Side-chain swaps in a minibinder for a Rhodobacterales phosphopantetheine-binding protein

The target was a phosphopantetheine-binding protein from Rhodobacterales: MTNTEYRALFLEELTRIAPDIEADTVADDEHIQDDLGLDSMDVLNLVTALHTRLGFDIPEGDYPRIETPAKAAAYLAERAAASEGA

The starting binder had 77 residues: NSNSKRRRRGKEYASPEEKVLDHIAEAQELLIQIGKELIEAVRSGASEEEITDTANQYERIAKKLEEQIEELIRLLQ

Predicted structure:
Amino acid sequence: MTNTEYRALFLEELTRIAPDIEADTVADDEHIQDDLGLDSMDVLNLVTALHTRLGFDIPEGDYPRIETPAKAAAYLAERAAASEGA
Amino acid sequence: NSNSKRRRRGKEYASPEEKVLDHIAEAQELLIQIGKELIEAVRSGASEEEITDTANQYERIAKKLEEQIEELIRLLQ
């Protein structure tokens, strides 16, 4: 799966939690909390959904790495590759 | 000037206590979901790694619930 595909997956799960956001309006550098208005519970819901779909946990120390679509795409691609290599 | 279009819809809360109560309810729903996933992982013979990851996720959400309950107590004082 490519970074572009991980970006799309991230935004799909984000918009399920926040359906008033349209995925195609979200810029790569928009902060999910500061710019899009997700709160700490929304982030936990998002991480839970990503874990269910991708099969790996996102520890709290890694939350800064999923704070924008661009960061999240790179992070999920990295984590998926590491999970398969283990 | 188009920022309101991109914001998550605002939830209107009558009070800070109502916001905390909503967060408690959301955390409880997640715990039910992850608890079911944990039980299923154990029953289906999932790897120790998968079980541990799911249990760690459960405990993270449980910590958030505890923090929200503590916040509620502070607000009611």
């Amino acid at each position: 799966m490519t970074n572009t595909e991980y970006r799309a997956l991230f935004l799909e799960e984000l918009t399920r939690i926040a359906p008033d956001i349209e995925a195609d309006t979200v810029a790569d550098d928009e902060h999910i909390q500061d710019d899009l208005g997700l709160d700490s519970m929304d982030v936990l819901n998002l991480v839970t959904a990503l874990h269910t779909r991708l099969g790996f946990d996102i520890p709290e120390g890694d939350y800064p790495r999923i704070e924008t679509p661009a960061k999240a795409a790179a992070y999920l691609a990295e984590r998926a590759a590491a999970s398969e290599g283990a | 000037n188009s920022n309101s279009k991109r914001r998550r819809r605002g939830k209107e809360y009558a009070s800070p206590e109502e916001k905390v109560l909503d967060h408690i309810a959301e955390a409880q729903e997640l715990l039910i979901q992850i608890g079911k996933e944990l039980i299923e992982a154990v029953r289906s013979g999932a790897s120790e790694e998968e079980i541990t990851d799911t249990a760690n996720q459960y405990e993270r959400i449980a910590k958030k619930l505890e923090e929200q309950i503590e916040e509620l107590i502070r607000l009611l004082q």

The site centered on a target helix carrying S40, M41, L44, N45, T48 and H51, flanked by loops bearing the acidic D39 and D57. The binder's first helix met it with H23, E26, A27 and L30, and its second with D53, Q57, R60 and K64. An arginine-rich loop near the binder's N terminus reached toward target D20, T25, E30 and L36.

All structures here were computed, and every statement about binding is a prediction from a modeled interface, not a measurement. Each round made two swaps in the incumbent, the best binder so far, and they were carried forward only if the variant replaced it.

Round 1 swapped R to L at position 8 and E to V at position 26. R8 had formed a salt bridge with target D42, while E26 lay against target M41, close to that same aspartate. Predicted binding was about the same. L8 only grazed the target and V26 kept the methionine contact, so relief of charge repulsion may have offset the lost salt bridge.

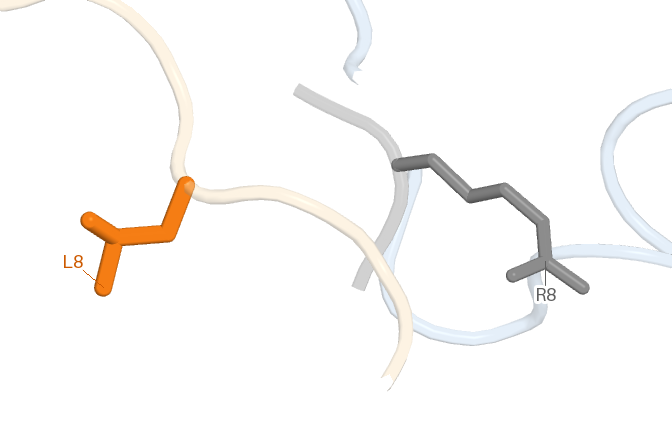
R to L at position 8, with the old side chain gray, the new one orange, and no target residue (blue in close-ups) near enough to draw. Here and below, any dashes link polar atoms that lie close in one sampled model; the text goes by what most predictions agree on, which may be fewer bonds.

Round 2 tried R to V at position 6 and E to F at position 26. R6 had paired with target E30 and hydrogen-bonded to the backbone of target T25, and E26 had touched target M41. The variant was predicted to bind worse. It could not be placed reliably, leaving the lost ion pair and the bulky ring as possible causes.

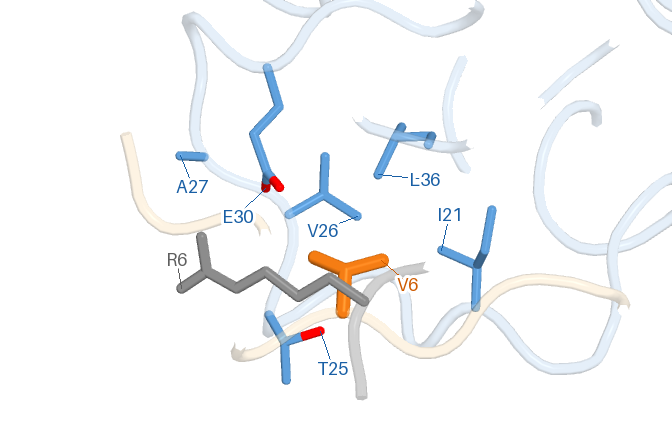
R to V at position 6, with target T25, E30 and L36.

Round 3 changed L to R at position 30 and I to M at position 61. L30 had rested on target N45 and T48, and I61 had just reached that threonine. Predicted affinity was lower. No dependable pose emerged, but a charged arginine would plausibly be costly to bury where the leucine sat.

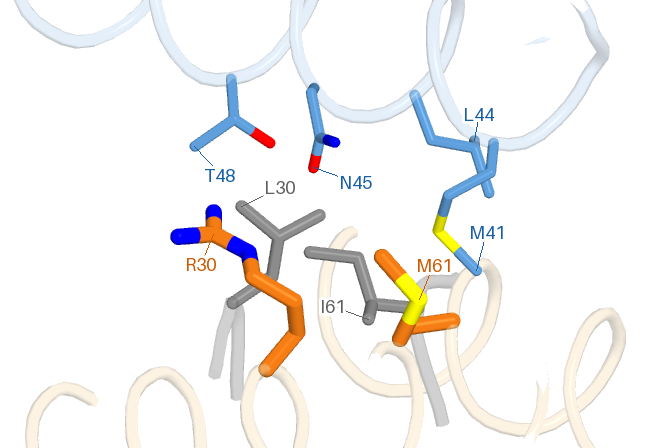
L to R at position 30 and I to M at position 61, with target M41, L44, N45 and T48.

In round 4, the swaps were R to I at position 7 and Q to I at position 33. R7 had brushed target D20, I21 and L36, and Q33 had skimmed target T48 and T52. The pair was predicted to be neutral. I7 made no lasting contact and I33 stayed marginal, suggesting that neither position contributed much here.

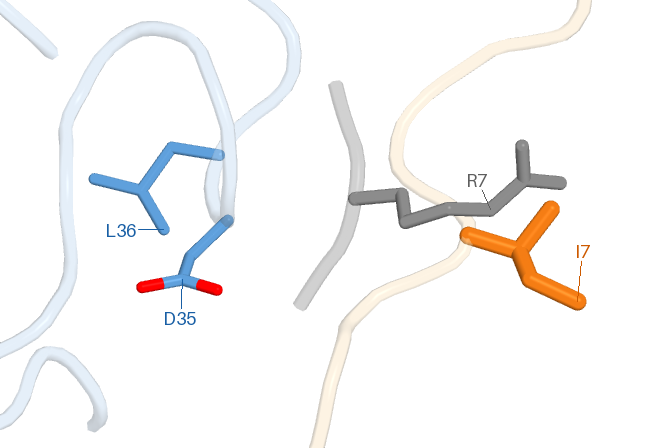
R to I at position 7, with target D35 and L36.

Round 5 combined K to S at position 5 with D to Y at position 53. K5 had scarcely reached target T25, and D53 had sat against target D57. This variant was predicted to bind better and became the incumbent. S5 had no stable partner, while Y53 still lay on target D57. Binder E37, N56 and I61 gained contacts with target T52, D57 and L44, respectively, although binder R6 lost its salt bridge. Removing an acid beside another acid may have helped, but neither swap was tested alone.

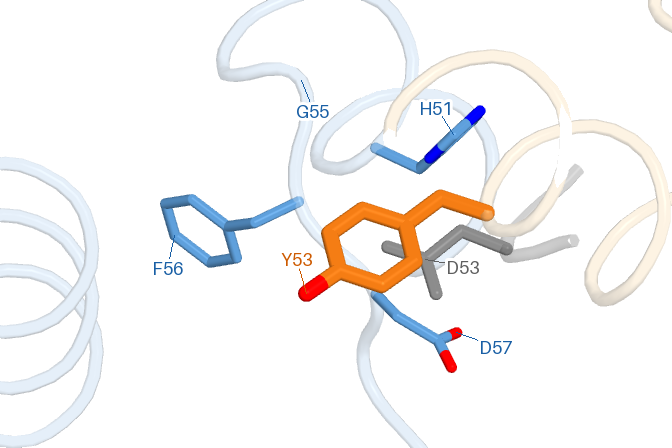
D to Y at position 53, with target H51, G55, F56 and D57.

Round 6 swapped R to L at position 8 and K to F at position 64. R8 had contacted target L36 and G37, while K64 had hydrogen-bonded to target S40 and lain across M41 and L44. Predicted binding was far weaker, and the pose was uncertain. Since L8 had been tolerated in round 1, suspicion fell on the phenylalanine, whose ring cannot replace lysine's hydrogen bond.

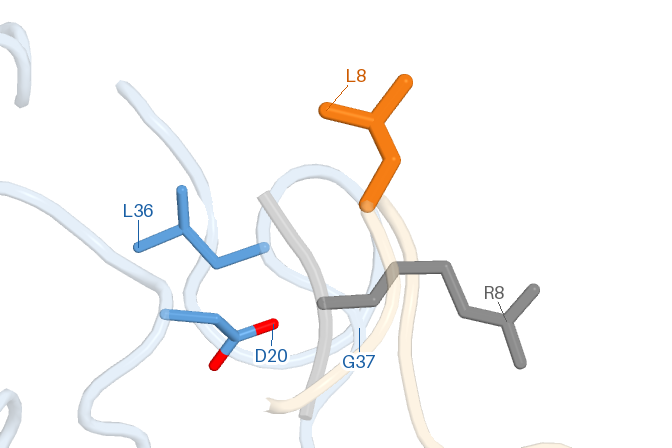
R to L at position 8, with target D20, L36 and G37.

Round 7 tested R to F at position 7 and T to Q at position 54. In this incumbent, R7 had bonded to target T25 and E30, and T54 to target H51. The swaps were expected to reduce affinity sharply. Both removed polar groups with partners on the target, but without a reliable pose the blame could not be divided.

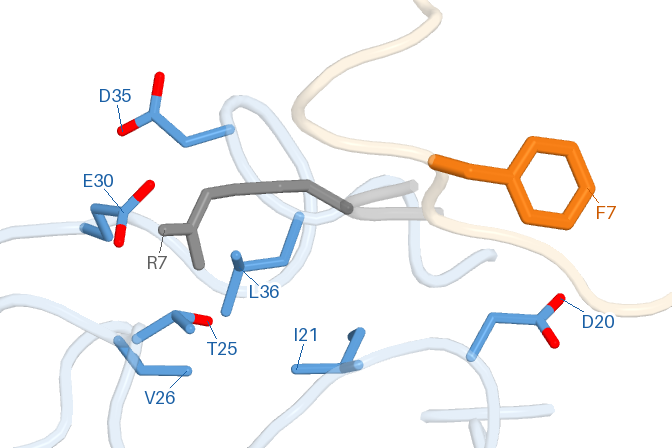
R to F at position 7, with target D20, T25, E30 and L36.

Round 8 changed N to I at position 3 and S to Y at position 4, where neither loop residue had held a steady target contact. Predicted affinity was essentially unchanged. The new side chains found no partners either, so their added hydrophobic surface apparently went unused.

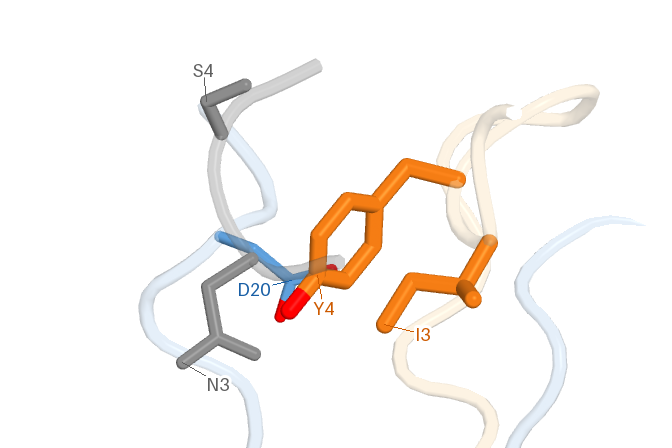
N to I at position 3 and S to Y at position 4, with target D20.

Round 9 paired R to L at position 8 with E to D at position 37. R8 had touched target L36 and G37, and E37, on the first helix, had hydrogen-bonded to target T52. The variant was predicted to bind far worse, with no trustworthy placement. Aspartate keeps the charge but is one carbon shorter, so lost reach was a plausible cause, though the leucine may have contributed.

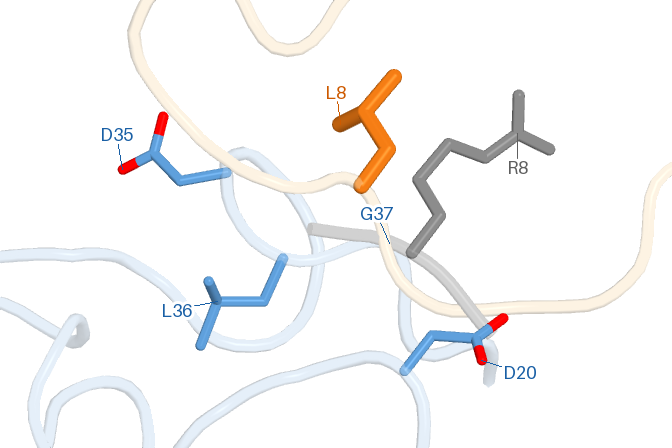
R to L at position 8, with target D20, D35, L36 and G37.

Round 10 introduced N to M at position 56 and R to M at position 60. Both old residues had engaged target D57, through a hydrogen bond and a salt bridge, respectively. The change was predicted to be strongly deleterious. The complex was too uncertain to read, but two nonpolar side chains would probably have deprived that carboxylate of its partners.

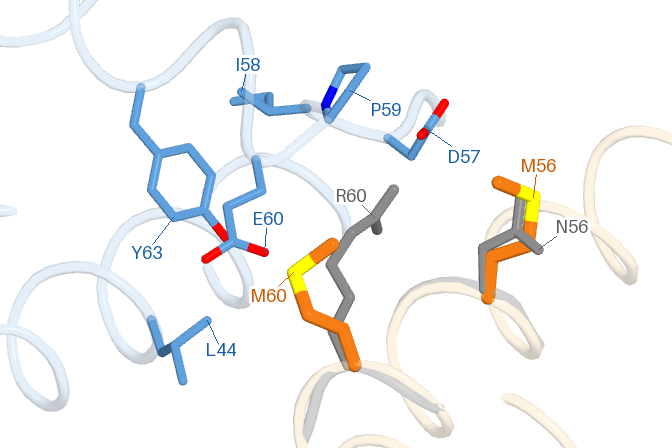
N to M at position 56 and R to M at position 60, with target L44, D57, I58 and E60.

Round 11 swapped R to Y at position 7 and E to I at position 26. R7 had bonded to target T25 and E30, and E26 had touched target M41 and hydrogen-bonded to N45, near D42. Predicted binding hardly moved. Y7 settled on target L36, I26 stayed on target M41, and binder R6 took over the salt bridge. Tolerance of an aromatic residue here suggested that position 54 had been the trouble in round 7.

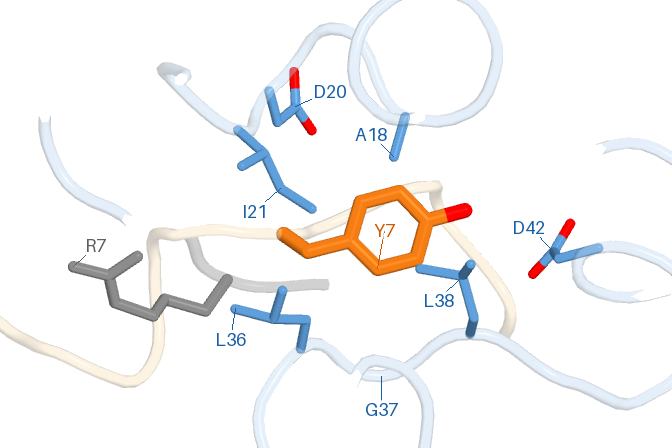
R to Y at position 7, with target A18, I21, L36 and G37.

Round 12 tried N to K at position 3 and A to W at position 27. N3 had lacked a regular partner, while A27 had sat against target M41. Predicted binding was weaker. K3 stayed free and W27 reached target S40, M41 and L44, but the binder shifted and its H23 lost target D39 and M41. The large ring seemed to gain contacts by displacing existing ones.

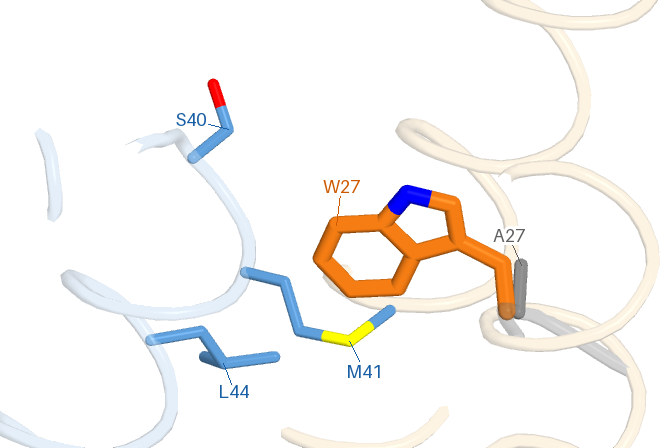
A to W at position 27, with target S40, M41 and L44.

In round 13, the swaps were R to K at position 9 and T to L at position 54. R9 had grazed target D20, and T54 had hydrogen-bonded to target H51. Predicted affinity was much lower. Neither replacement held a contact, and binder E37 came away from target T52. Together with round 7, this pointed to a need for threonine's small size or its hydroxyl.

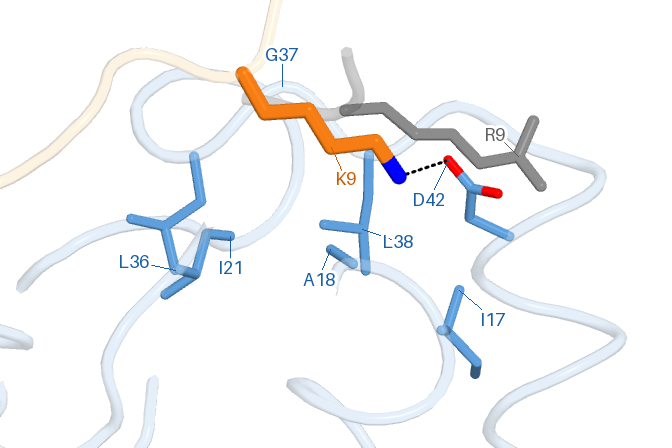
R to K at position 9, with target I17, A18, G37 and D42.

Round 14 changed E to Q at position 26 and Q to L at position 57. E26 had contacted target M41 and N45 near the acidic D42, while Q57 had hydrogen-bonded to target T48 and leaned on H51. The pair was expected to enhance affinity, and the variant became the incumbent. Q26 kept both contacts without the negative charge, and L57 covered target T48 and H51. Binder R60 gained a bond to the backbone of target I58, while binder N56 lost its bond to target D57. Nonpolar packing and reduced repulsion could both have helped, although removing that charge had brought no net gain in rounds 1 and 11.

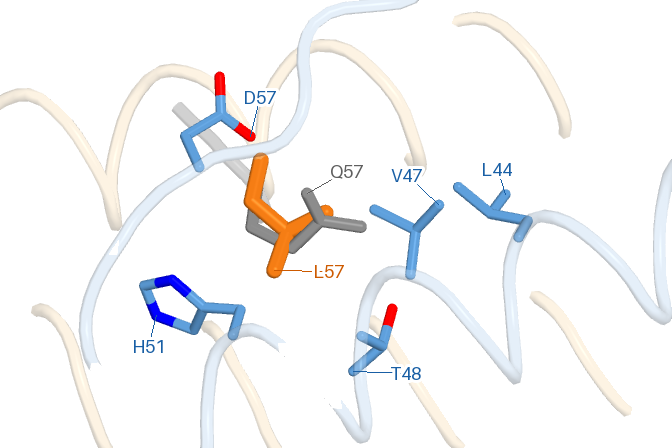
Q to L at position 57, with target L44, V47, T48 and H51.

Round 15 combined R to Y at position 7 with Q to L at position 33. R7 had only skimmed target D20, as Q33 had target T48 and T52. The result was predicted to be neutral. Y7 lay against target I21 and L36, L33 remained peripheral, and binder E37 lost its hydrogen bond to target T52, so small gains and losses may have canceled.

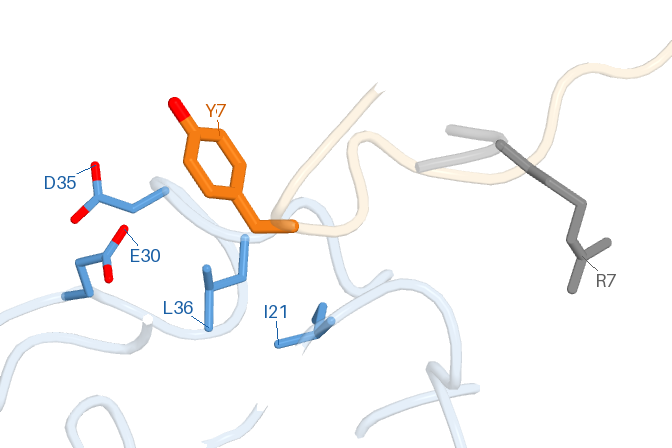
R to Y at position 7, with target I21, E30, D35 and L36.

Round 16 swapped Y to K at position 53 and K to L at position 64. Y53 had rested on target F56 and D57, and K64 had bonded to target S40 while covering M41 and L44. The variant was predicted to bind much worse. K53 retained only target D57, and L64 kept the packing without the hydrogen bond. That bond was a likely loss, echoing round 6, though the swap at 53 could also have hurt.

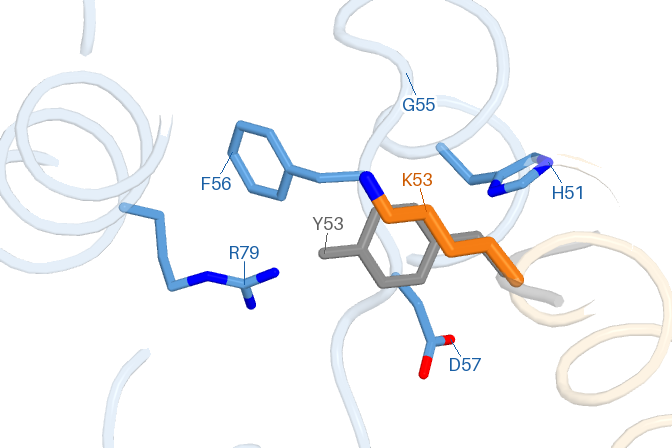
Y to K at position 53, with target F56, D57 and R79.

Round 17 tested R to E at position 9 and K to I at position 19. R9 had lain on target G37, and K19 had just reached target D39. Predicted affinity stayed about level. Neither new residue engaged the target, but binder R6 and R7 picked up contacts, suggesting that the loop could rearrange to absorb a charge reversal.

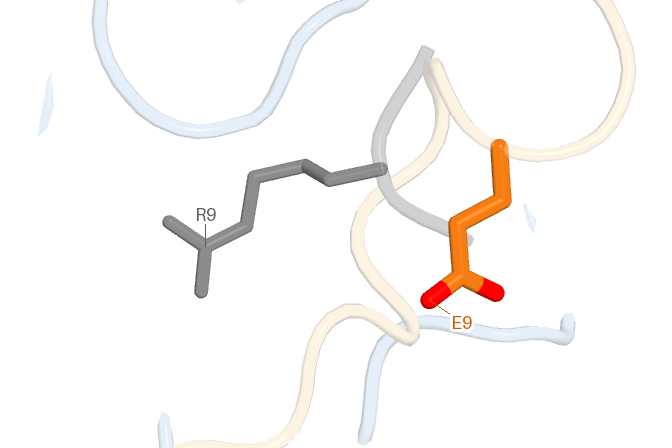
R to E at position 9, with no target residue near enough to draw.

Round 18 changed G to Y at position 10 and K to I at position 64. G10 had brushed target G37, and K64 had contacted target S40, M41 and L44. Predicted binding was far weaker. The backbone of Y10 bonded to target D20, I64 retained only target L44, and binder R60 left target D57 for E60. Replacing a flexible glycine may have mattered, but losing K64 was the common thread with rounds 6 and 16.

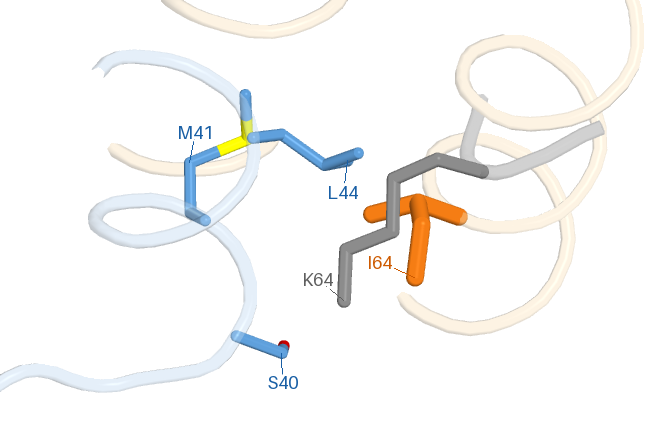
K to I at position 64, with target S40, M41 and L44.

Round 19 paired E to K at position 50 with Y to D at position 53. E50 had made no lasting contact, while Y53 had rested on target F56 and D57. The swaps were predicted to be beneficial and were kept. K50 touched target G55, and D53 hydrogen-bonded to the backbone of target D57 and formed a salt bridge with target R79. Binder R9 also paired with target D42. The same aspartate had made neither of its new bonds in the starting binder, so its value probably depended on its surroundings, perhaps including the lysine one helical turn away.

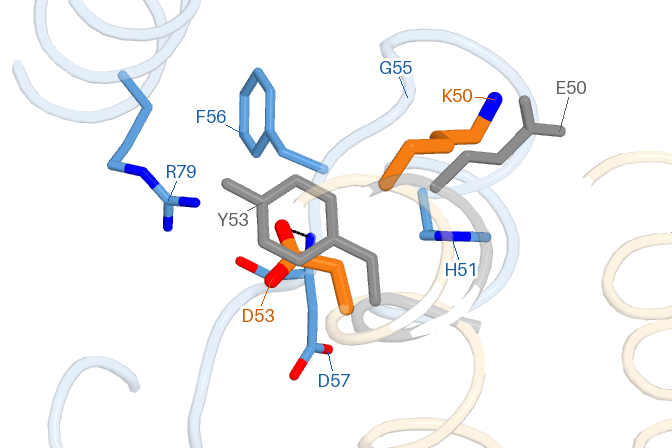
E to K at position 50 and Y to D at position 53, with target G55, D57 and R79.

The round 19 variant ranked best overall: NSNSSRRRRGKEYASPEEKVLDHIAQAQELLIQIGKELIEAVRSGASEEKITDTANLYERIAKKLEEQIEELIRLLQ

Its interface was modeled with confidence, and it was predicted to bind far better than the start. The net swaps were K to S at position 5, E to Q at position 26, E to K at position 50 and Q to L at position 57.

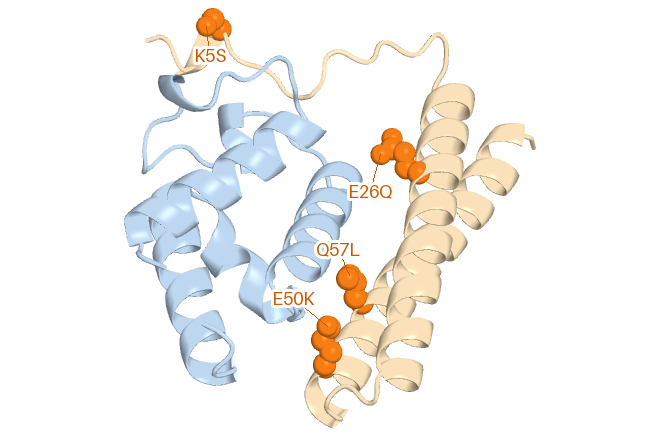
The final complex, with the target pale blue, the binder pale orange and side chains that differ from the start as orange spheres.

For this target, the predictions favored a nonpolar center, with binder L30, L57 and I61 covering target M41, L44, T48 and H51, a small residue at binder position 27, and an uncharged Q26 bonding to target N45. Around it they favored polar side chains of suitable reach: binder K64 for target S40, T54 for target H51, E37 for target H51 and T52, R60 for target D57, and H23 for target D39. Binder D53 suited target R79 when accompanied by K50. Because swaps came in pairs, these individual preferences remained inferences.

The predictions disfavored variants with a hydrophobic residue at binder position 64, a larger one at 54, a shorter acid at 37, arginine at 30, tryptophan at 27, or methionines at 56 and 60. The N-terminal loop often tolerated change, but no variant that added hydrophobic side chains there was predicted to bind better.